Mutations in a minibinder against Tll1015

The target is the Tll1015 protein from Thermosynechococcus.

Target sequence: MADLPSISLITATYNAAQHLPGLIESVRQQSDRAFEWIVIDGASEDGTLDLIRGAQDVITDYVSEPDFGIFHALNKGIQRATGDYYLVVGADDRLDPLAIANYKQAAASSQADLISAYIYSEKKAIIKPTGGAIWHHGVQAFITTQSVGTLIKRNLHEHYGYYSHYYPTAADALFILKVQQGGGKITTAEFIAGQYNTKGFSYRYKANLLCELFLIQKEFFPKSIQLLLLIYRLIKNYRYL

Starting binder sequence: MTFEEKLEKILLEKLEELSATQFQIYAAILASRYELRILELEKQKEDKGAAEELEQVRKIRKNVVEKAHKIYKEKRKKE

Modelled complex:
């Protein structure tokens, strides 16, 4: 009997006391209990740390100290992780009870570098990869989200490096695009991994996200097309800027 | 004060002139370099020289991160 690939969950928290209990409960309800959960807290000043300390039945390790953005925190988590794969789960996300079990089976059967599952929004709409041209849709063409919806082979960071500090909003998109453009094996697994909060960090910093995506994508795709796409997206999203 | 401490002071003074976003980027890079060095040294902790450097680097990282974080919070309030 071959062992299933191991999974590390990684959560970055900062003043997340309102949402964290729901995430903790969804992790407690996992059918597969064999996982590592690493929580990197950015020196929260609310009740977040008390909640982390109260959940050591499922949290394997945690650190609480100041950080300089979500990708700084996620990199600390990745550096501490020991699983074959890792899954980023935001403090305001929720896991489906079968998520870890299903991700392990998908990883074992595919041996993929990236495994994209389905998620649903807080409005209960199912979110899937868009398909279509990567120069147009970016990473959303082949993964659902970087959090909850995409399992990542941990040793990819040995080849592609950790998340860039130069893109405080979109460094994960850069990493995922490097993997895809570098020939990484990517597969879709047909299960719902959990619920993703569409009103999270990227929503509140929409202009930064669009500009960073342009700066990232122009390094892989024709710059003139990416500039026109940026202009179009700024016009389309002006009420959120 | 040592040369390294004097250089650090000058660098932090120049970093205070940056926007919050610029500061966040460079502070994350600086902190990450210490964190990676710590991981490297932890693999060599049986070596006495590495163990001594590890304690020194941990102290420096903590001090730098705390100072940088204070500056970063002030910049975010202004922006």
């Amino acid at each position: 009997m071959a062992d299933l690939p191991s999974i590390s969950l990684i959560t970055a928290t900062y003043n997340a006391a309102q949402h964290l209990p729901g995430l903790i409960e969804s992790v407690r309800q996992q059918s597969d209990r064999a996982f590592e959960w690493i929580v990197i807290d950015g020196a929260s000043e609310d009740g977040t740390l008390d909640l982390i300390r109260g959940a050591q039945d499922v949290i394997t390790d945690y650190v609480s100290e100041p950080d300089f953005g979500i990708f700084h925190a996620l990199n600390k988590g990745i550096q501490r992780a020991t699983g074959d794969y890792y899954l980023v789960v935001g403090a305001d996300d929720r896991l489906d009870p079968l998520a870890i079990a299903n991700y392990k089976q998908a990883a074992a059967s595919s041996q993929a570098d990236l495994i994209s599952a389905y998620i649903y929004s807080e409005k209960k709409a199912i979110i899937k990869p868009t398909g279509g041209a990567i120069w147009h849709h970016g990473v959303q063409a082949f993964i659902t989200t970087q959090s909850v919806g995409t399992l990542i082979k941990r040793n990819l960071h040995e080849h592609y490096g950790y998340y860039s500090h130069y893109y405080p909003t979109a460094a994960d998109a850069l990493f995922i695009l490097k993997v895809q453009q570098g020939g990484g094996k990517i597969t879709t697994a047909e299960f719902i991994a959990g619920q993703y909060n569409t009103k999270g960090f990227s929503y509140r910093y929409k202009a930064n996200l669009l500009c960073e995506l342009f700066l990232i994508q122009k390094e892989f795709f024709p710059k003139s097309i990416q500039l026109l796409l940026l202009i179009y997206r700024l016009i389309k999203n002006y009420r959120y800027l | 004060m040592t040369f390294e401490e004097k250089l650090e002071k000058i660098l932090l003074e120049k970093l205070e002139e940056l926007s919050a976003t610029q500061f966040q980027i460079y502070a994350a890079i600086l902190a990450s370099r210490y964190e990676l060095r710590i991981l490297e040294l932890e693999k060599q902790k049986e070596d006495k020289g590495a163990a001594e450097e590890l304690e020194q680097v941990r102290k420096i990282r903590k001090n730098v991160v705390e100072k940088a974080h204070k500056i970063y919070k002030e910049k975010r309030k202004k922006e």

All structures and outcomes described here are computed predictions, not laboratory measurements.

1. Here, mutating the binder's isoleucine 29 to valine and alanine 68 to serine sharply lowers predicted binding. In the starting design, which remains the parent, Ile29 on helix 2 rests against target His165 and Tyr166, and Ala68 on helix 3 meets target Phe68. The variant has no reliable placement, but a shorter side chain and a more polar one may weaken both patches.

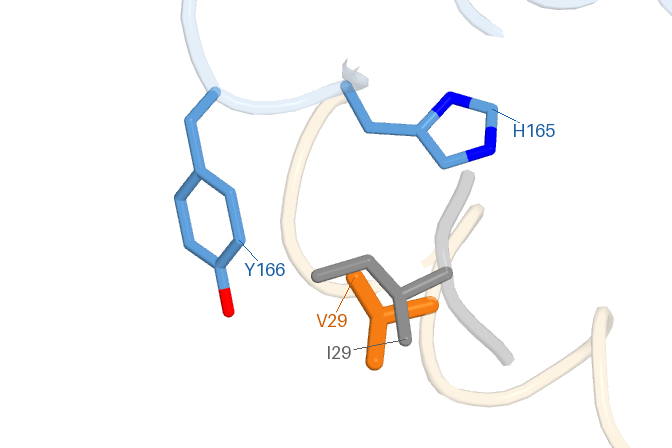
Isoleucine 29 to valine, overlaid on the parent's pose, with the old side chain gray, the new one orange, and target His165 and Tyr166 blue. Only one of the repeated predictions is pictured each time, with dashes for its possible hydrogen bonds; only those that persist from model to model count as bonds in the text.

2. Changing leucine 39 to glutamate and histidine 69 to phenylalanine reads as a large loss for predicted binding. The parent's Leu39, on helix 2, touches target Gln79, while its His69, on helix 3, lies against target Pro66 and Phe68. No dependable complex emerges. Phenylalanine preserves a ring, so the new charge is a plausible cause, though neither mutation is tested alone.

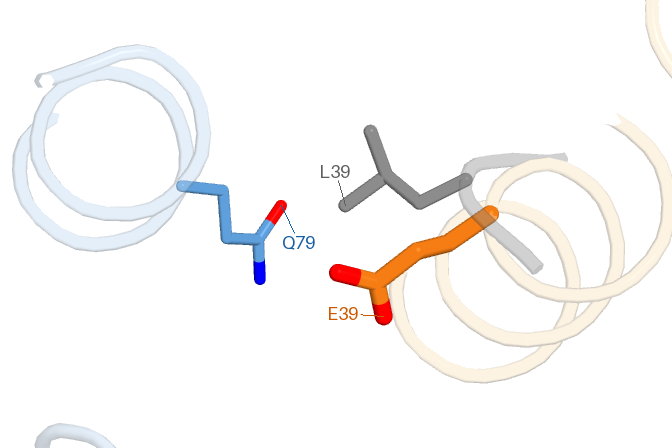
Leucine 39 to glutamate beside target Gln79, overlaid on the parent's pose.

3. The binder with alanine 28 to leucine and arginine 61 to tyrosine is predicted to fall far short of the parent. Its Ala28 had fitted against target His72 and His165, and its Arg61 had formed a salt bridge with target Glu65. The new binding geometry is uncertain; leucine may crowd the histidines, and tyrosine cannot supply the positive charge.

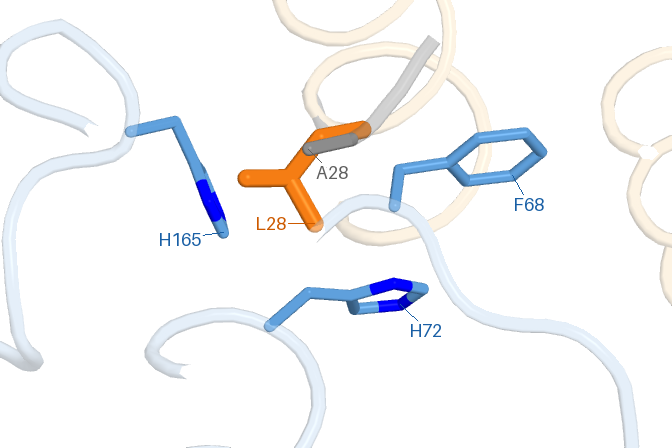
Alanine 28 to leucine near target Phe68, His72 and His165, in the parent's pose.

4. Per the model, binding after mutating glutamate 35 to arginine and histidine 69 to asparagine moves steeply downward. The parent's Glu35 sits near a like charge, target Glu65, but also hydrogen bonds to target His72 and touches Lys76. The variant finds no settled position. Arginine might repel that lysine, while asparagine removes the ring facing target Pro66 and Phe68.

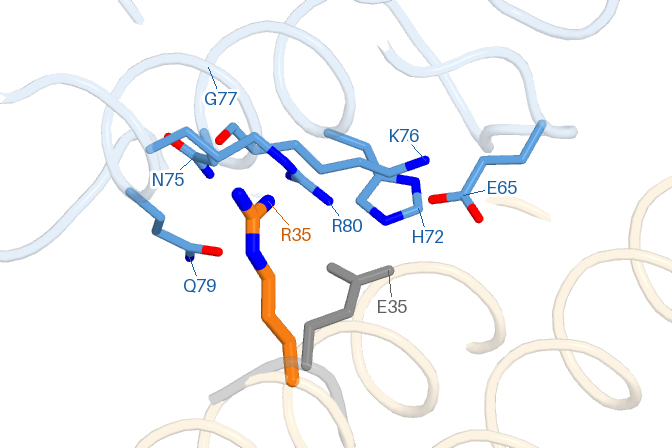
Glutamate 35 to arginine near target Glu65, His72 and Lys76, in the parent's pose.

5. Here, glutamine 24 to tryptophan with serine 32 to isoleucine greatly reduces computed binding. Both original helix 2 residues make hydrogen bonds, Gln24 to the backbone of target Phe68 and Ser32 to target His165. Bulkier, more hydrophobic replacements probably disrupt these bonds, although there is no trustworthy structure to confirm it.

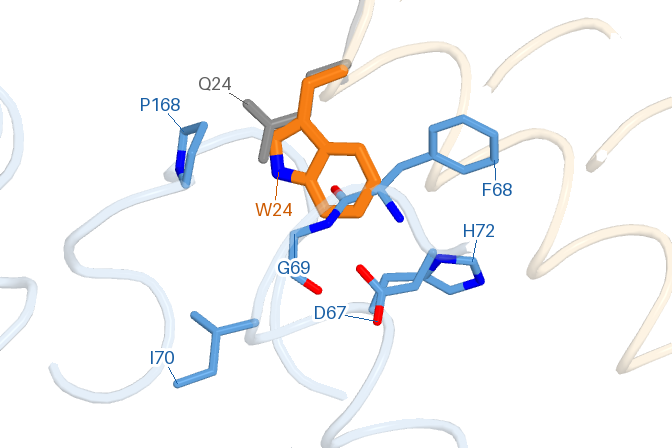
Glutamine 24 to tryptophan near target Phe68 and Pro168, overlaid on the parent's pose.

6. Mutating alanine 31 to tyrosine and glutamate 35 to isoleucine amounts to a heavy loss for modelled binding. The parent's Ala31 lies against target Phe68, where a large ring may not fit, and isoleucine cannot reproduce the hydrogen bond to target His72. How the variant would dock is unresolved.

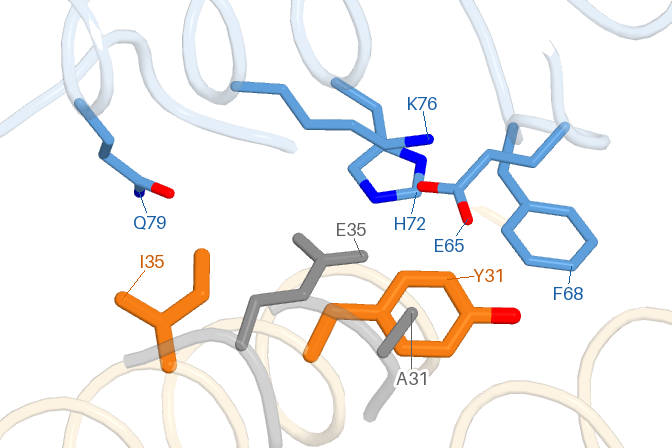
Alanine 31 to tyrosine and glutamate 35 to isoleucine near target Phe68, His72 and Lys76, in the parent's pose.

7. The binder with alanine 27 to glutamine and arginine 61 to lysine is expected to underperform the parent by a wide margin. It cannot be placed with any certainty. Lysine keeps the charge that pairs with target Glu65, but differs in reach and hydrogen bonding. Glutamine, meanwhile, puts a longer, polar side chain where a methyl group met target Phe68. Either could be responsible.

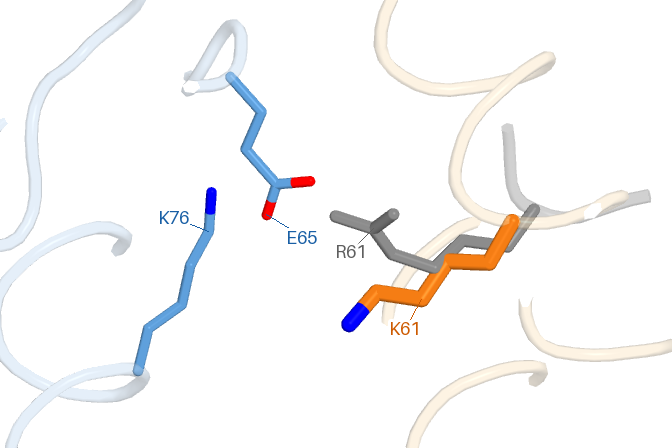
Arginine 61 to lysine near target Glu65 and Lys76, overlaid on the parent's pose.

8. Per the model, binding after mutating glutamine 44 to asparagine and histidine 69 to tyrosine moves upward, and this variant becomes the parent. Binder position 44, on helix 2, makes no persistent target contact in either form. Tyr69 keeps the contacts with target Pro66 and Phe68, and binder Leu36 now reaches target Tyr162. Aromatic rings stack well on proline and phenylalanine, so the larger ring is the likelier contributor, though its effect is not isolated.

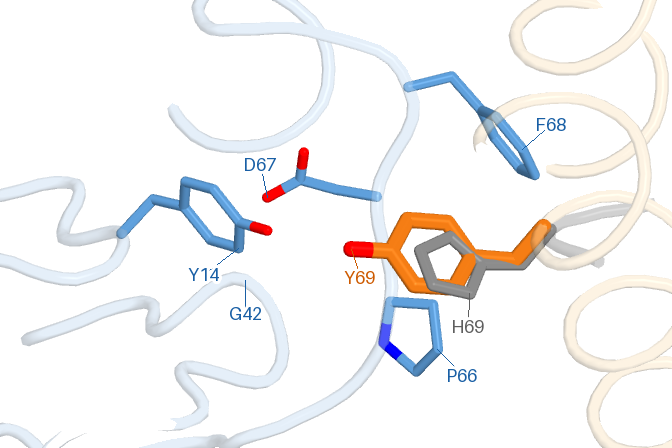
Histidine 69 to tyrosine with target Tyr14, Pro66 and Phe68.

9. Here, alanine 68 to threonine with lysine 73 to isoleucine strongly lowers predicted binding. These helix 3 mutations remove the charge that forms a salt bridge with target Glu45 and put a branched, polar residue at the site facing target Phe68. Threonine also suits helices less well than alanine. Without a credible bound structure, these remain possible explanations.

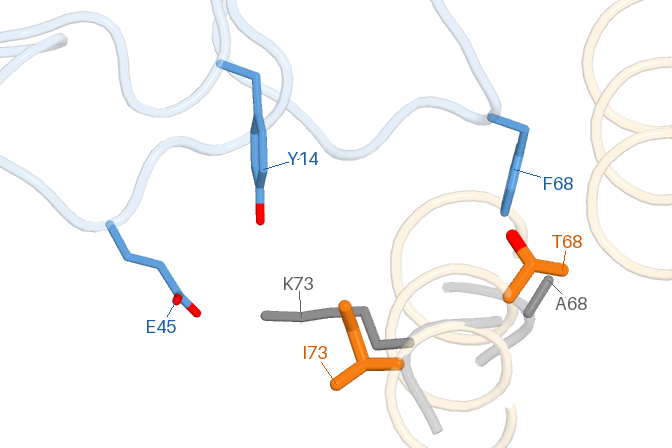
Alanine 68 to threonine and lysine 73 to isoleucine near target Tyr14, Glu45 and Phe68, in the parent's pose.

10. Changing glutamine 24 to phenylalanine and isoleucine 25 to glutamine comes out as a major loss for computed binding. Binder Phe24 touches target Phe68 and Gly69 but gives up the backbone hydrogen bond. Gln25 only grazes target Tyr166 and Pro168, where isoleucine had packed. Target Phe68 also gains contact with binder Ala28 and loses it with binder Tyr72. The new ring apparently cannot make up for these losses.

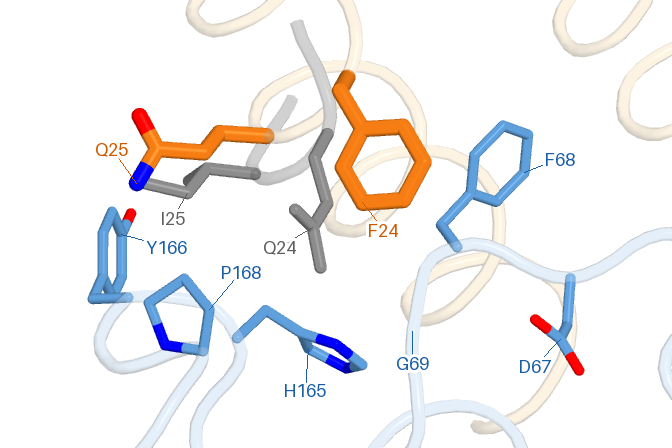
Glutamine 24 to phenylalanine and isoleucine 25 to glutamine with target Phe68, Gly69, Tyr166 and Pro168.

11. The binder with glutamate 16 to aspartate and alanine 68 to leucine is predicted to far outbind the parent, and takes its place. Binder position 16, on helix 1, has no lasting target contact before or after. Leu68 meets target Phe68 as alanine did, while binder Leu36 loses contact with target Tyr162. Leucine probably buries more of the phenylalanine ring while remaining comfortable in a helix, although a contribution from aspartate cannot be excluded.

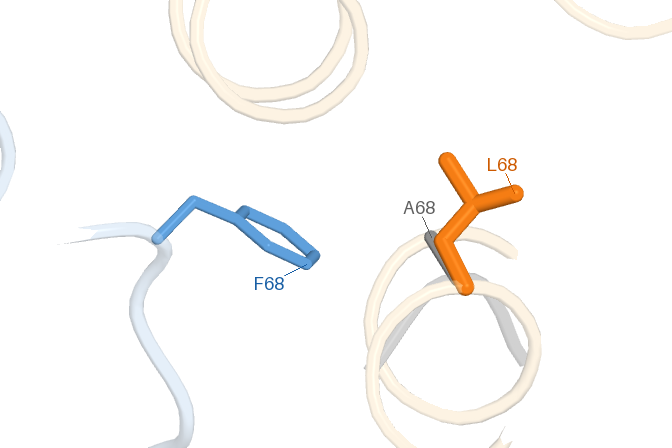
Alanine 68 to leucine beside target Phe68.

12. Per the model, binding after mutating isoleucine 25 to lysine and glutamate 35 to tryptophan drops far below the parent's. Binder Lys25 keeps target Tyr166 but loses Pro168. Trp35 spreads over target Val63, Lys76, Gln79 and Arg80, without the hydrogen bond to His72. Binder Leu36 gains target Gln79, but binder Ser32 and Val65 stop packing against target His165 and Phe68, respectively. The new contacts seem to come at the expense of more valuable ones.

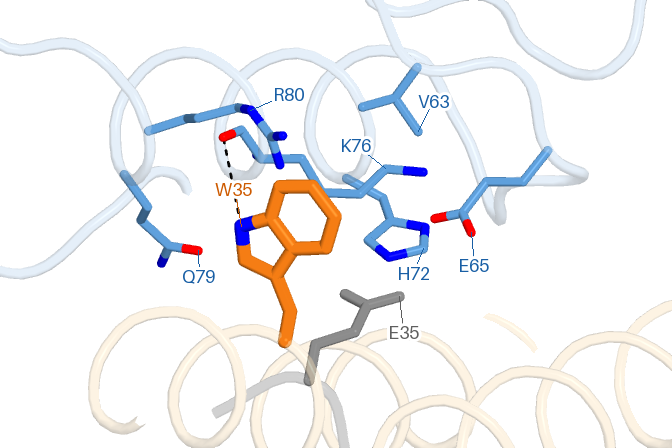
Glutamate 35 to tryptophan with target Val63, His72, Lys76, Gln79 and Arg80.

13. Here, mutating both isoleucine 29 and arginine 61 to asparagine greatly weakens predicted binding. Binder Asn29 still meets target His165 and Tyr166, though an amide offers these rings less nonpolar surface. Asn61 has no regular target partner, so the salt bridge to target Glu65 disappears, along with the like charge near target Lys76. A new hydrogen bond from binder Arg76 to target Tyr205 apparently does not compensate.

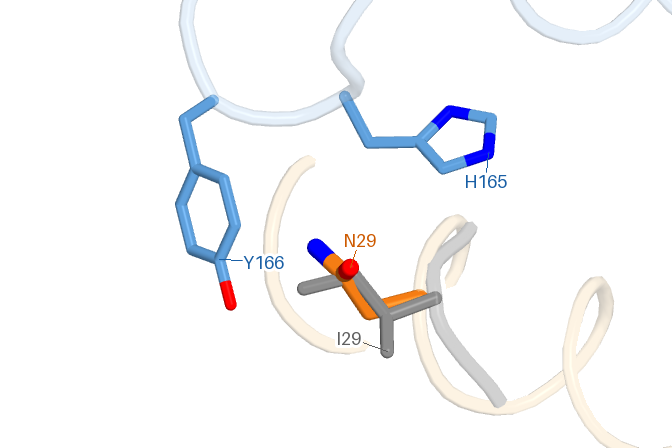
Isoleucine 29 to asparagine beside target His165 and Tyr166.

14. Changing isoleucine 25 to tyrosine and alanine 27 to isoleucine registers as a severe loss for modelled binding. The parent's Ile25 fits against target Tyr166 and Pro168, and its Ala27 against target Phe68. Enlarging both may hold helix 2 away from the surface, but the variant yields no clear arrangement to inspect.

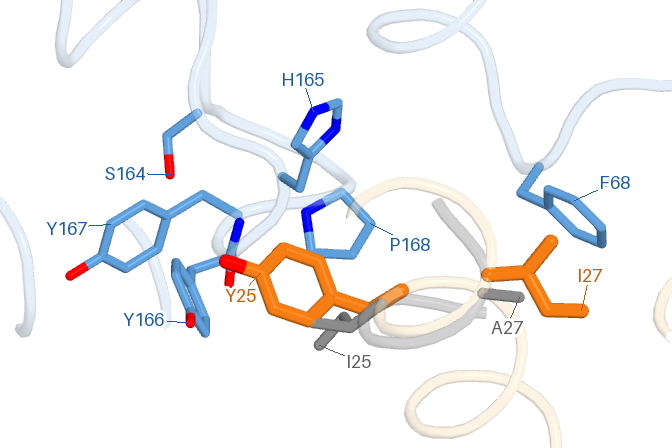
Isoleucine 25 to tyrosine and alanine 27 to isoleucine near target Phe68, Tyr166 and Pro168, in the parent's pose.

15. The binder with valine 65 to alanine and tyrosine 69 to tryptophan trails far behind the parent in predicted binding. Its Ala65 scarcely reaches target Pro66 and Phe68, which valine had covered. Trp69 retains both and adds target Tyr14, and binder Arg61 is no longer close to target Lys76. Those changes look helpful, suggesting that the gap left by valine, or an awkward fit of tryptophan, outweighs them.

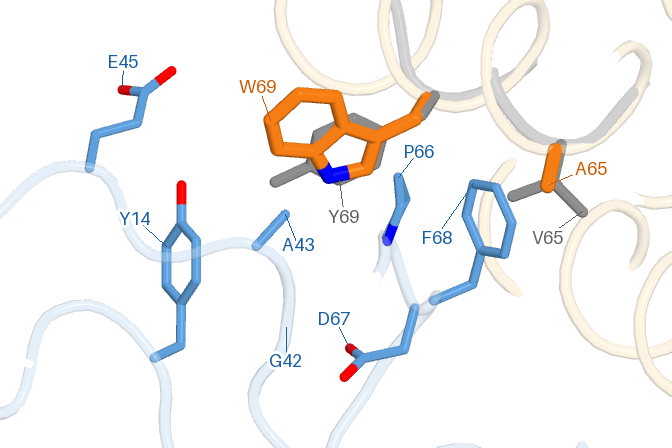
Valine 65 to alanine and tyrosine 69 to tryptophan with target Tyr14, Pro66 and Phe68.

16. Per the model, binding after mutating serine 32 to histidine and valine 65 to lysine moves sharply downward. No convincing docked form appears. Histidine may be too large where the binder's serine hydrogen bonds to target His165, and lysine brings a charge to the nonpolar contact with target Pro66 and Phe68.

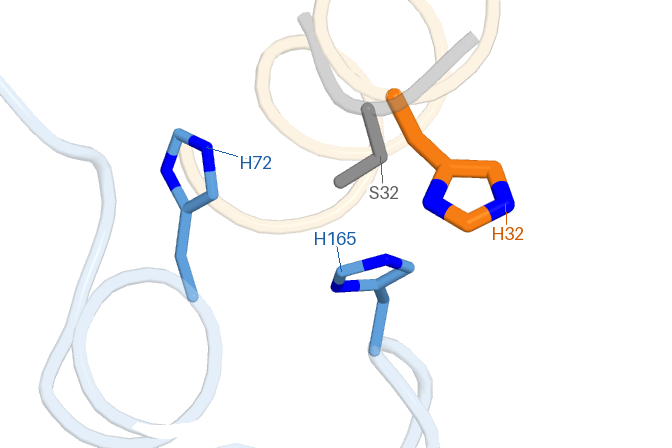
Serine 32 to histidine near target His72 and His165, overlaid on the parent's pose.

17. Here, isoleucine 29 to histidine with glutamate 35 to leucine lowers expected binding by a large margin. Binder His29 touches and hydrogen bonds to target Tyr166 but leaves His165. Leu35 merely brushes target Lys76 and Gln79, the bond to His72 is gone, and binder Val65 loses target Phe68. Removing the negative charge near target Glu65 again fails to bring a net gain, perhaps because the same carboxylate supplies the hydrogen bond.

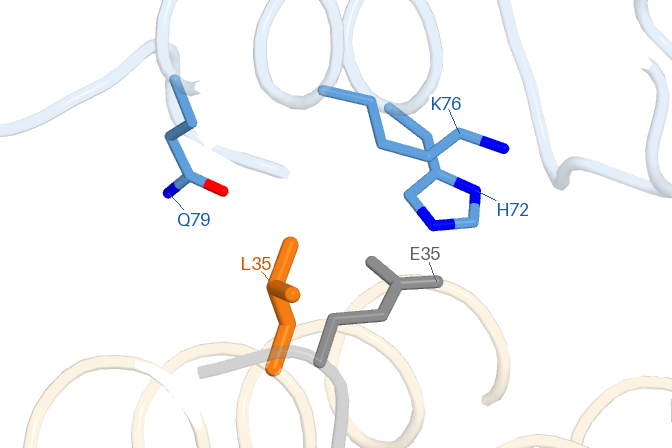
Glutamate 35 to leucine with target His72, Lys76 and Gln79.

18. Mutating glutamine 24 to aspartate and arginine 61 to methionine represents a large loss for predicted binding. Aspartate is shorter than glutamine and lacks its hydrogen bond donor, so it may fail to engage the backbone of target Phe68. Methionine cannot form the salt bridge with target Glu65. The variant's own contacts cannot be established.

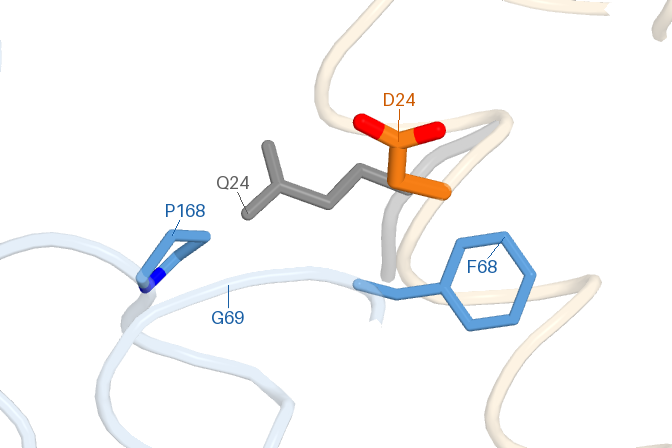
Glutamine 24 to aspartate near target Phe68, Gly69 and Pro168, in the parent's pose.

The best design overall comes from trial 11 and carries glutamate 16 to aspartate, glutamine 44 to asparagine, alanine 68 to leucine and histidine 69 to tyrosine. It is predicted to bind far better than the starting design, through a well-defined interface.

Final binder sequence: MTFEEKLEKILLEKLDELSATQFQIYAAILASRYELRILELEKNKEDKGAAEELEQVRKIRKNVVEKLYKIYKEKRKKE

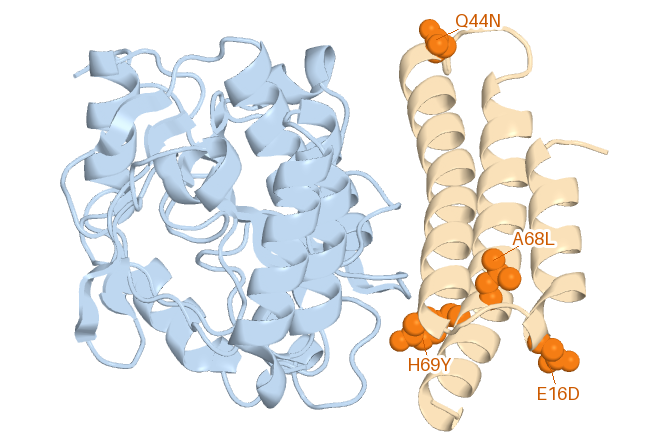
The final complex, with the target pale blue, the binder pale orange and the side chains that differ from the start as orange spheres.

The predictions favor a binder that encloses target Phe68 between two helices. Helix 2 contributes the small Ala27 and Ala31, with Gln24 hydrogen bonding to the target backbone. Helix 3 contributes the larger Val65, Leu68, Tyr69 and Tyr72, of which Val65 and Tyr69 also cover target Pro66. Both improvements include a larger side chain on this face, aliphatic at binder position 68 and aromatic at 69. At a second target patch, formed by His165, Tyr166 and Pro168, the favored binder keeps hydrophobic Ile25 and Ile29 beside a small Ala28, while its Leu39 rests farther along on target Gln79.

The predictions also favor keeping the polar pairs: hydrogen bonds from binder Ser32 and Glu35 to target His165 and His72, and salt bridges from binder Arg61 and Lys73 to target Glu65 and Glu45, respectively. They disfavor variants that enlarge the contacting alanines of helix 2, make the hydrophobic contacts smaller or more polar, or trade a polar pair for bulk. Because every trial changes two residues, these preferences describe combinations, and an individual mutation from a losing pair might still be tolerated alone.